A nanobody against a bacterial DUF971 domain

The surface this nanobody covers is made of a strand near the target's N terminus, neighbouring strands and loops, and a bit of helix. The target is a bacterial DUF971 domain-containing protein. Every structure and binding call here comes from prediction, and none has been measured.

Target sequence: MKTPIKIERIEGAGVKIKWNSGEENLLGFETLRTHCPCATCREKRGDSSHSKPITGGTSLLKVIEHTKDEELKLNQIRLIGNYAIGLDWADGHSTGIYTFQYLNELTERA

Starting nanobody: QVQLQESGGGLVQAGGSLRLSCAASGNDSVYDAMGWYRQAPGKEREFVAAIYKDGRTIYADSVKGRFTISRDNAKNTVYLQMNSLKPEDTAVYYCASIIGDYWGQGTQVTVSS

Computed backbone of the complex, before any changes:
């Protein structure tokens, strides 16, 4: 299957992936953030398979809001095993596990 | 500060062997997936081999069966054993992280016929 042989953050643009097939693709930061595969982000898009619990809203807790710029600023790319990357965003979001298969699917839609 | 230091290049006769080394320092995550690229004069830089932290390896078709990539996690060092060398293997060999934009300075390998 396709496996990255280089993954680079391109300032102001996105994440460039060179595959072992010889292909190169660029995924923009907005594309990566809006399609984050974590449970919370999938729930926000409406493509989660989980029921959303009604927890009383946890309205007693303060919610820290972050700017759009912080949501789209990528601080770090982490390797997860030999099958995925994690993305650490400036707003503290880091829960997405982007499998190499998923990254390839995103390049096909973009 | 991330640093990648190659060594082991040189001149060798066709059919011979060389072993390249790449020591990584400055950031442990850089070592998580490492690889080798090469660039011959007038050509684009091309992939040679990669190794992941768990030992999984990937090779370009042109080097399969002749080159072996390996790692020593205690030394944060990656090796490329190059056997049965051909004149077509002549290039500057670069060590690189797979994740991020970290490259060594390159080491020359010259294979004479």
């Amino acid at each position: 299957m396709k496996t990255p042989i280089k993954i680079e953050r391109i300032e102001g643009a996105g994440v460039k992936i060179k595959w072992n097939s010889g292909e190169e693709n660029l995924l923009g930061f907005e594309t990566l953030r809006t399609h984050c595969p974590c449970a919370t982000c999938r729930e926000k898009r409406g493509d989660s398979s989980h029921s959303k619990p009604i927890t009383g809203g946890t309205s007693l807790l303060k919610v820290i809001e972050h700017t759009k710029d912080e949501e789209l600023k990528l601080n770090q790319i982490r390797l997860i095993g030999n099958y995925a990357i994690g993305l650490d965003w400036a707003d503290g979001h880091s829960t997405g596990i982007y499998t190499f298969q998923y990254l390839n699917e995103l390049t096909e839609r973009a | 500060q991330v640093q990648l230091q190659e060594s082991g290049g040189g001149l060798v006769q066709a059919g011979g062997s060389l072993r390249l080394s790449c020591a990584a320092s400055g950031n442990d995550s850089v070592y998580d997936a490492m690889g080798w690229y090469r660039q011959a004069p007038g050509k684009e830089r091309e992939f040679v081999a990669a190794i992941y932290k768990d030992g999984r390896t990937i090779y370009a078709d042109s080097v399969k069966g002749r080159f072996t990539i390996s790692r020593d996690n205690a030394k944060n060092t990656v090796y490329l054993q190059m056997n049965s060398l051909k004149p077509e293997d002549t290039a500057v060999y670069y060590c690189a992280s797979i994740i991020g934009d970290y490259w060594g300075q390159g080491t020359q390998v010259t294979v004479s016929s």

Numbering runs sequentially along each chain, not by an antibody scheme. At the outset, the binder's CDR3 lies along the target's I5 to E8, with framework residues Y37, F47 and W103 alongside, while CDR2 faces the target's T3 and N82. Mutations are always in the binder, and each design is built on and compared with the best so far, the incumbent.

We begin with A96P/D101Y in CDR3. A96 grazes the target's K6, and D101 sits near the like charge of its E8. In silico, the pair should lower affinity sharply. No reliable pose emerges, so there are no new contacts to read. Proline may distort the entry to the loop, but the tyrosine could equally be responsible.

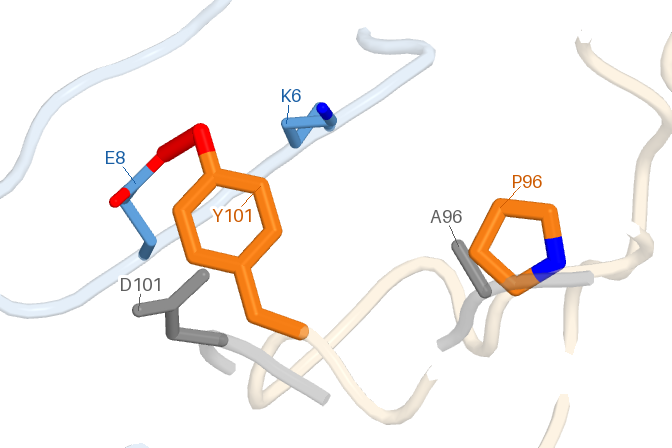
A96P/D101Y near the target's K6 and E8, with old side chains in gray, new ones in orange and target residues in blue. Each close-up shows one of several predicted models, with close polar atoms joined by dashes; some don't hold up in repeat predictions, and the text doesn't count them.

Next comes I98W/D101L. I98 rests on the target's I5 and pairs backbones with its I7, and D101 is again the acid near E8. The predicted binding is much weakened relative to the incumbent, with no trustworthy placement of the nanobody. Tryptophan may be too bulky here, or the aspartate may support the loop despite its charge.

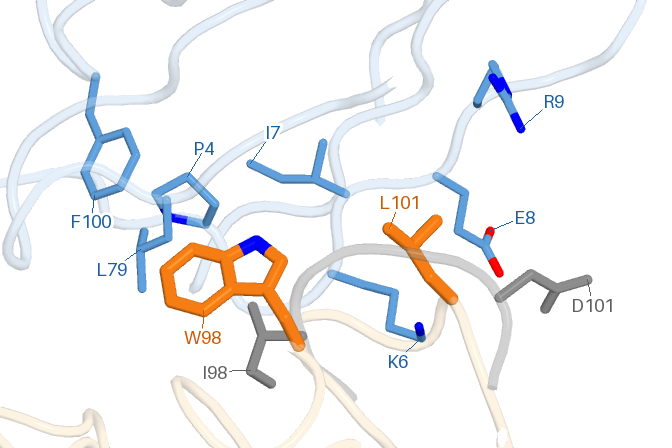
I98W/D101L laid onto the earlier pose, with target residues including K6, I7 and E8.

Now take Y52V/S97M. Y52, in CDR2, lies against the target's T3, L79, N82 and F100 and hydrogen bonds to the backbone of P4. S97 bonds through its own backbone to the target's K6. Modelled affinity turns out far lower, and the complex has no dependable structure. Valine probably cannot span the ring's pocket, though methionine may contribute too.

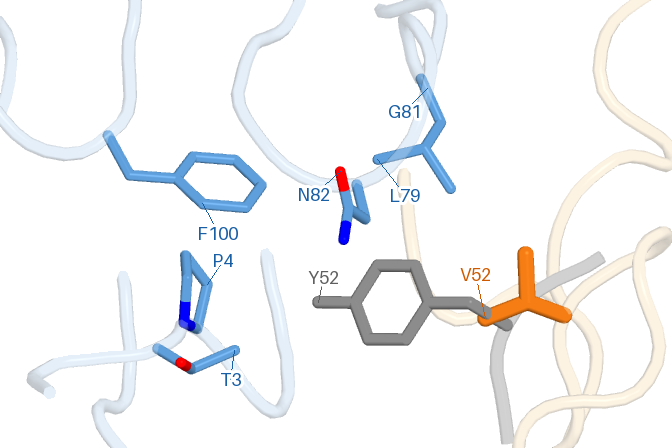
Y52V among the target's T3, P4, L79, N82 and F100.

Y52K/D101Y replaces that same ring, along with the acid near the target's E8. The prediction flags a probable large loss of affinity, and the pose is again uncertain. Lysine would bring a charge against the target's greasy L79 and F100, a plausible cost that we cannot separate from D101Y.

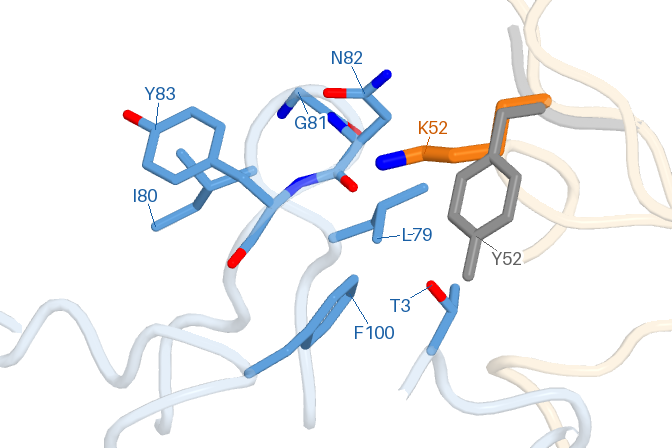
Y52K laid onto the earlier pose, near the target's T3, L79, N82 and F100.

Y52R changes only the tyrosine that links the target's T3, P4, L79, N82 and F100. For this variant, computed affinity falls steeply, and no convincing pose is found. This time the loss belongs to one position. Arginine has length, a flat tip and hydrogen bond donors, yet these apparently cannot replace a neutral aromatic ring.

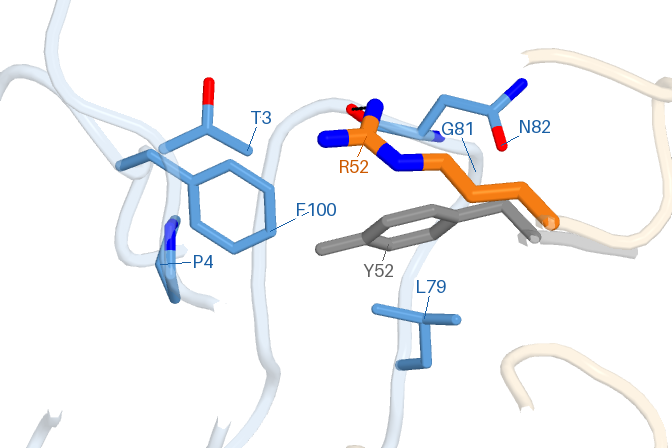
Y52R beside the target's T3, P4, L79, N82 and F100.

Consider D28I/R56Y. D28, in CDR1, has no consistent contact with the target. R56, in CDR2, hydrogen bonds to the target's T3 and to the backbone of N82, and leans on N82 as well. In silico, these mutations should raise affinity, and the design becomes the incumbent. I28 also makes no lasting contact, while Y56 rests on T3 without the arginine's bonds. A ring may suit this uncharged patch better, but the contacts do not explain the gain or say which mutation earns it.

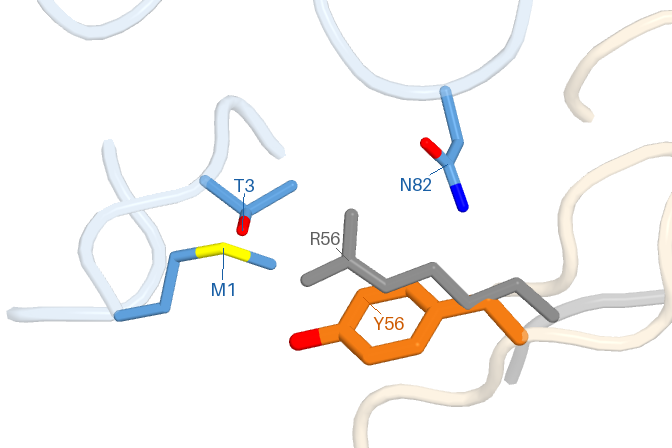
R56Y with the target's M1, T3 and N82.

On that background comes Y52F/D54K. Y52 has its pocket and its bond to the target's P4, while D54 touches and hydrogen bonds to the target's N82. The computed binding call is much weaker than the incumbent's. F52 keeps the packing but, lacking a hydroxyl, drops the bond, and K54 has no stable partner. Either polar loss could be the cause, so we cannot judge phenylalanine alone.

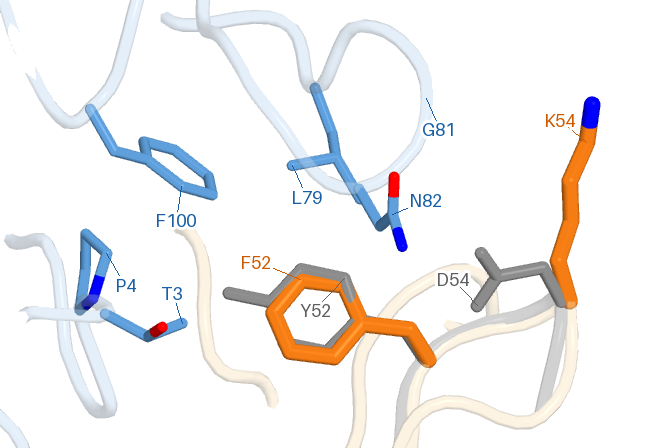
Y52F/D54K with the target's T3, P4, L79, N82 and F100.

T57A/I58V trims adjacent CDR2 residues. T57 makes no regular target contact, and I58 now lies on the target's T3 and I5. Predicted affinity turns out higher, so both mutations are carried forward. A57 is no more engaged than the threonine, and V58 keeps only T3, but the binder's Y56 gains a hydrogen bond to T3 and packing on N82. Smaller neighbours may let that ring settle.

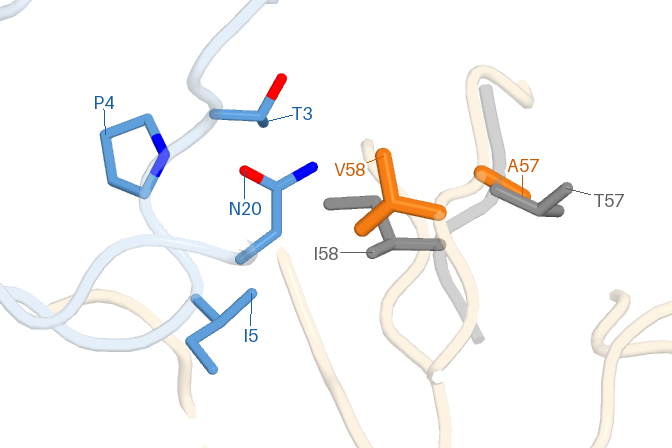
T57A/I58V near the target's T3, P4, I5 and N20.

Y52R/I98P alters the ring by the target's L79 and F100, together with the isoleucine that covers I5 and pairs with I7. The flag is for a probable severe drop in modelled affinity, with no credible pose. Y52R was already costly alone. Proline has no backbone NH and fits strand pairing poorly, so it may add to the damage.

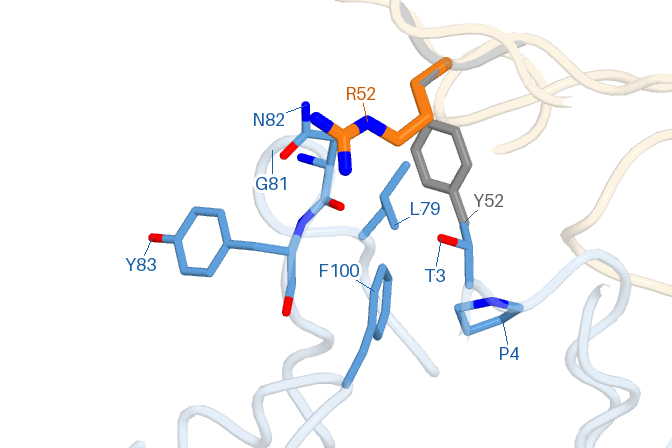
Y52R laid onto the earlier pose, among the target's T3, P4, L79, N82 and F100.

S97E/I98E puts acids where the binder bonds to the target's K6, covers I5 and pairs with I7. Expected affinity falls far below the incumbent's, and the binding mode is unresolved. A nearby lysine might seem to invite glutamate, but S97 reaches it through backbone, and a charge against I5 would probably be costly to bury.

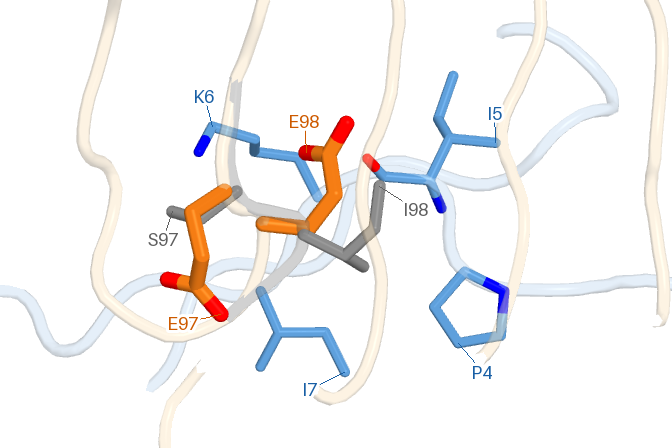
S97E/I98E laid onto the earlier pose, along the target's P4 to I7.

In S97W/I99M, the serine bonded to the target's K6 changes along with I99, which nestles against the target's I7, I77 and L79. In silico, this should lower affinity. W97 keeps the backbone bond, M99 keeps the same partners, and the binder's Y37 gains packing on the target's I5. The contacts leave the loss unexplained, though tryptophan's bulk or methionine's flexibility might matter.

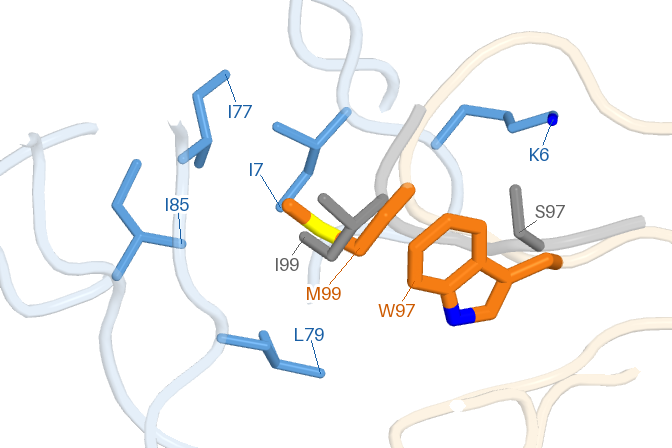
S97W/I99M with the target's K6, I7, I77, L79 and I85.

We return to CDR2 with D54S/V58H. D54 bonds to and touches the target's N82, and V58 sits on its T3. Binding is predicted to be greatly weakened. S54 only brushes N82. H58 packs against T3 and hydrogen bonds to it, while the binder's Y56 loses its own bond there. The histidine seems merely to trade one bond for another, and as with D54K, a lost hold on N82 accompanies the drop.

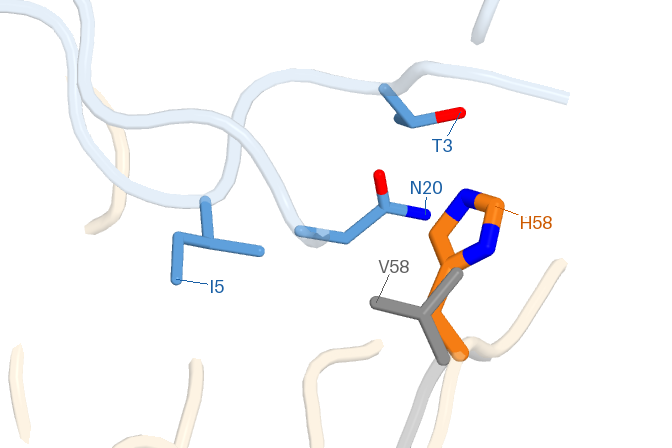
V58H beside the target's T3, I5 and N20.

Now D32Y/G100E. D32, in CDR1, touches the target's L79, and the binder's G100 makes backbone hydrogen bonds with the target's K6 and I7. Computed affinity turns out about the same, and the incumbent stays. Y32 still meets L79. E100 preserves the backbone bonds, lies against the target's R9, bonds to its backbone and forms a salt bridge with it. Exposed charge pairs often earn little after giving up water, or the two mutations may offset each other.

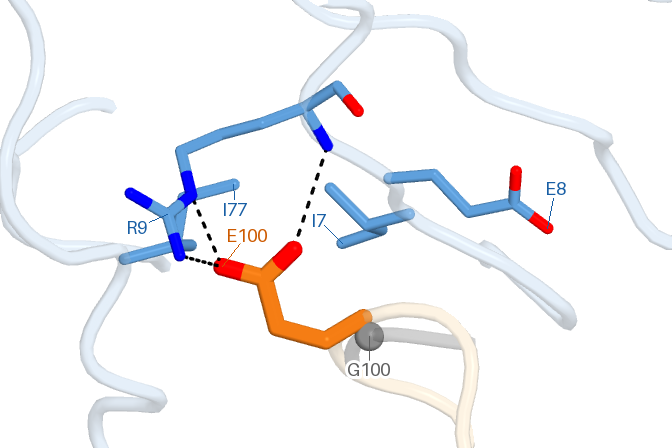
G100E with the target's I7, E8, R9 and I77.

I98A shortens the side chain that covers the target's I5, at a position whose backbone pairs with I7. The prediction flags a likely loss of affinity. A98 keeps the pairing but no longer reaches I5. With only one mutation, we can reasonably infer that the hydrophobic contact adds something beyond the backbone bonds.

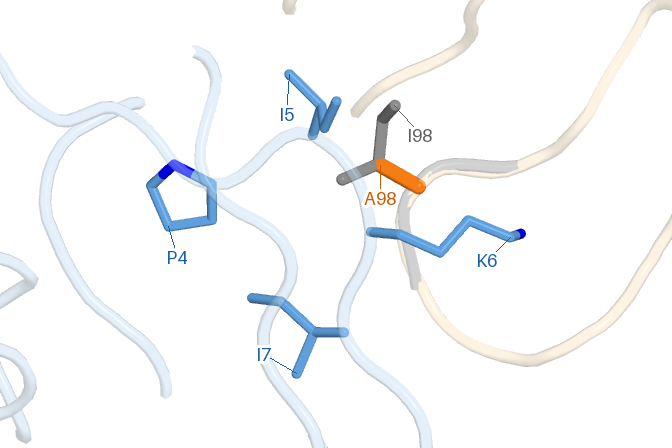
I98A alongside the target's P4, I5, K6 and I7.

A33G removes a CDR1 methyl group from a residue that only skims the target's L79. For this variant, predicted affinity rises, and it becomes the incumbent. G33 skims L79 just as lightly, so the contacts offer no explanation. Glycine may relieve crowding or let the loop adopt a more comfortable shape.

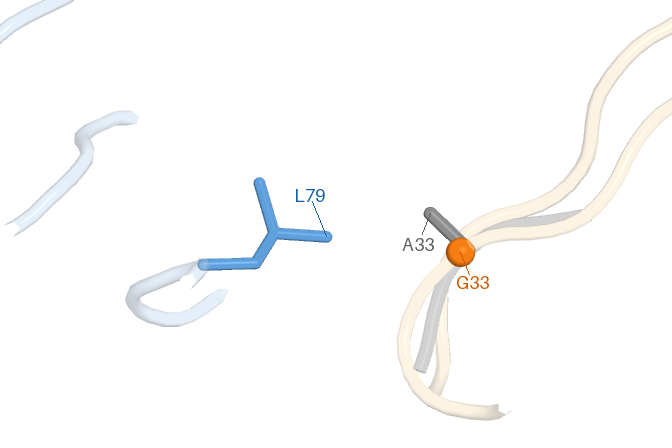
A33G next to the target's L79.

G100R adds a long, positive side chain to the binder glycine that bonds with the target's K6 and I7. In silico, it should lower affinity. R100 keeps the K6 bond and gains one to the target's Q76, and the binder's Y56 picks up packing on T3, but the backbone pairing with I7 disappears. Glutamate kept that pairing, so having a side chain is probably not the problem. Repulsion from the target's R9 may be.

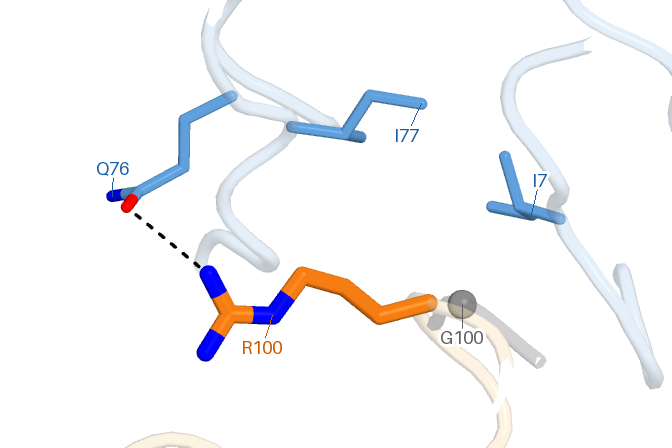
G100R with the target's I7, Q76 and I77.

A96Q/S97Q enlarges the residues that graze and bond to the target's K6. The modelled binding call is far weaker than the incumbent's. Q96 now packs against K6 and Q97 retains the backbone bond, but the binder's W103 leaves K6, its D32 leaves L79, and its D101 moves away from E8. The added bulk seems to displace established contacts.

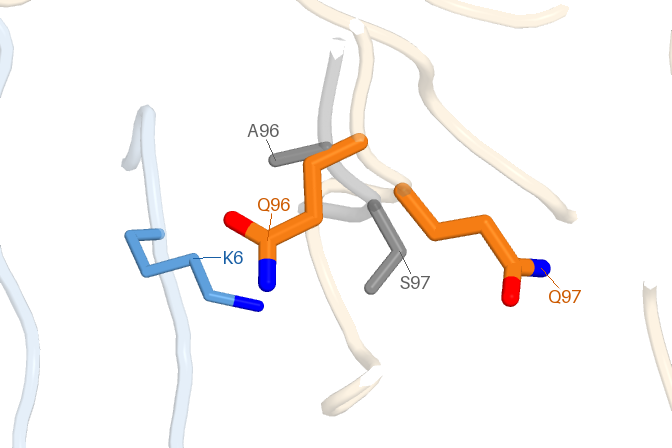
A96Q/S97Q around the target's K6.

I99N puts a polar group of similar size into the hollow formed by the target's I7, I77 and L79. Predicted affinity turns out much lower. N99 hydrogen bonds to the backbone of I77 and still touches L79, but gives up the packing on I7 and I77, while the binder's Y37, Y56 and V58 shift their contacts. A new bond apparently cannot pay for leaving a hydrophobic hollow poorly filled.

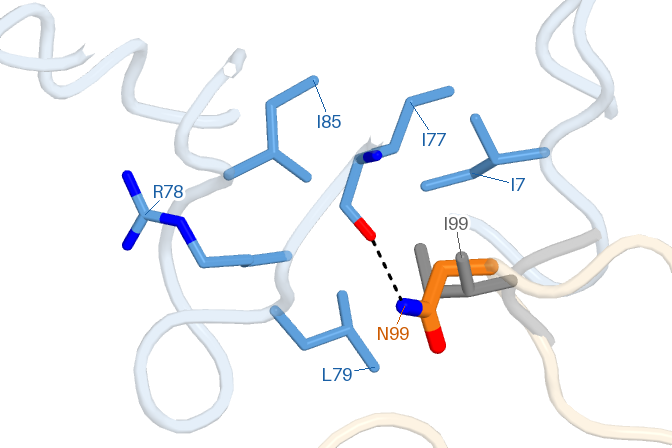
I99N among the target's I7, I77, R78, L79 and I85.

The best design overall is the incumbent that emerged with A33G, carrying D28I/A33G/R56Y/T57A/I58V. Its interface is confidently modelled, and it is predicted to bind far better than the start.

Final nanobody: QVQLQESGGGLVQAGGSLRLSCAASGNISVYDGMGWYRQAPGKEREFVAAIYKDGYAVYADSVKGRFTISRDNAKNTVYLQMNSLKPEDTAVYYCASIIGDYWGQGTQVTVSS

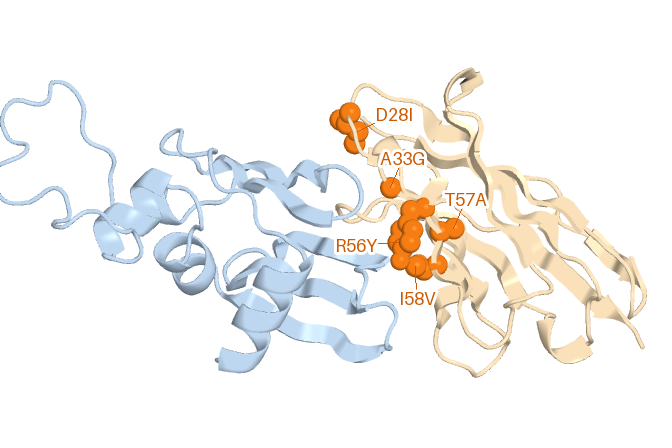
The final complex, with the target in pale blue, the binder in pale orange and the side chains that differ from the start as orange spheres.

So what does this target want? The predictions favor a CDR3 whose backbone, at binder positions 97, 98 and 100, bonds with the target's K6 and I7. They favor isoleucine at 98 to cover the target's I5, and at 99 to fill the hollow of I7, I77 and L79, with framework Y37, F47 and W103 flanking the strand. In CDR2 they favor tyrosine at 52, for its ring and possibly its hydroxyl, and aspartate at 54 facing the target's N82, although 54 was never changed alone.

The predicted gains lie around that core: glycine at binder position 33 and, each as part of a pair, I28 with Y56 and A57 with V58. The predictions argue against arginine at 52 or 100, alanine at 98 and asparagine at 99, and less directly against bulk or proline at 96 to 98. Even D101, despite facing the target's E8, is best left for now, since every design that replaced it fared far worse, always with a second mutation. New polar contacts are not expected to help if they cost the strand pairing or the hydrophobic fit.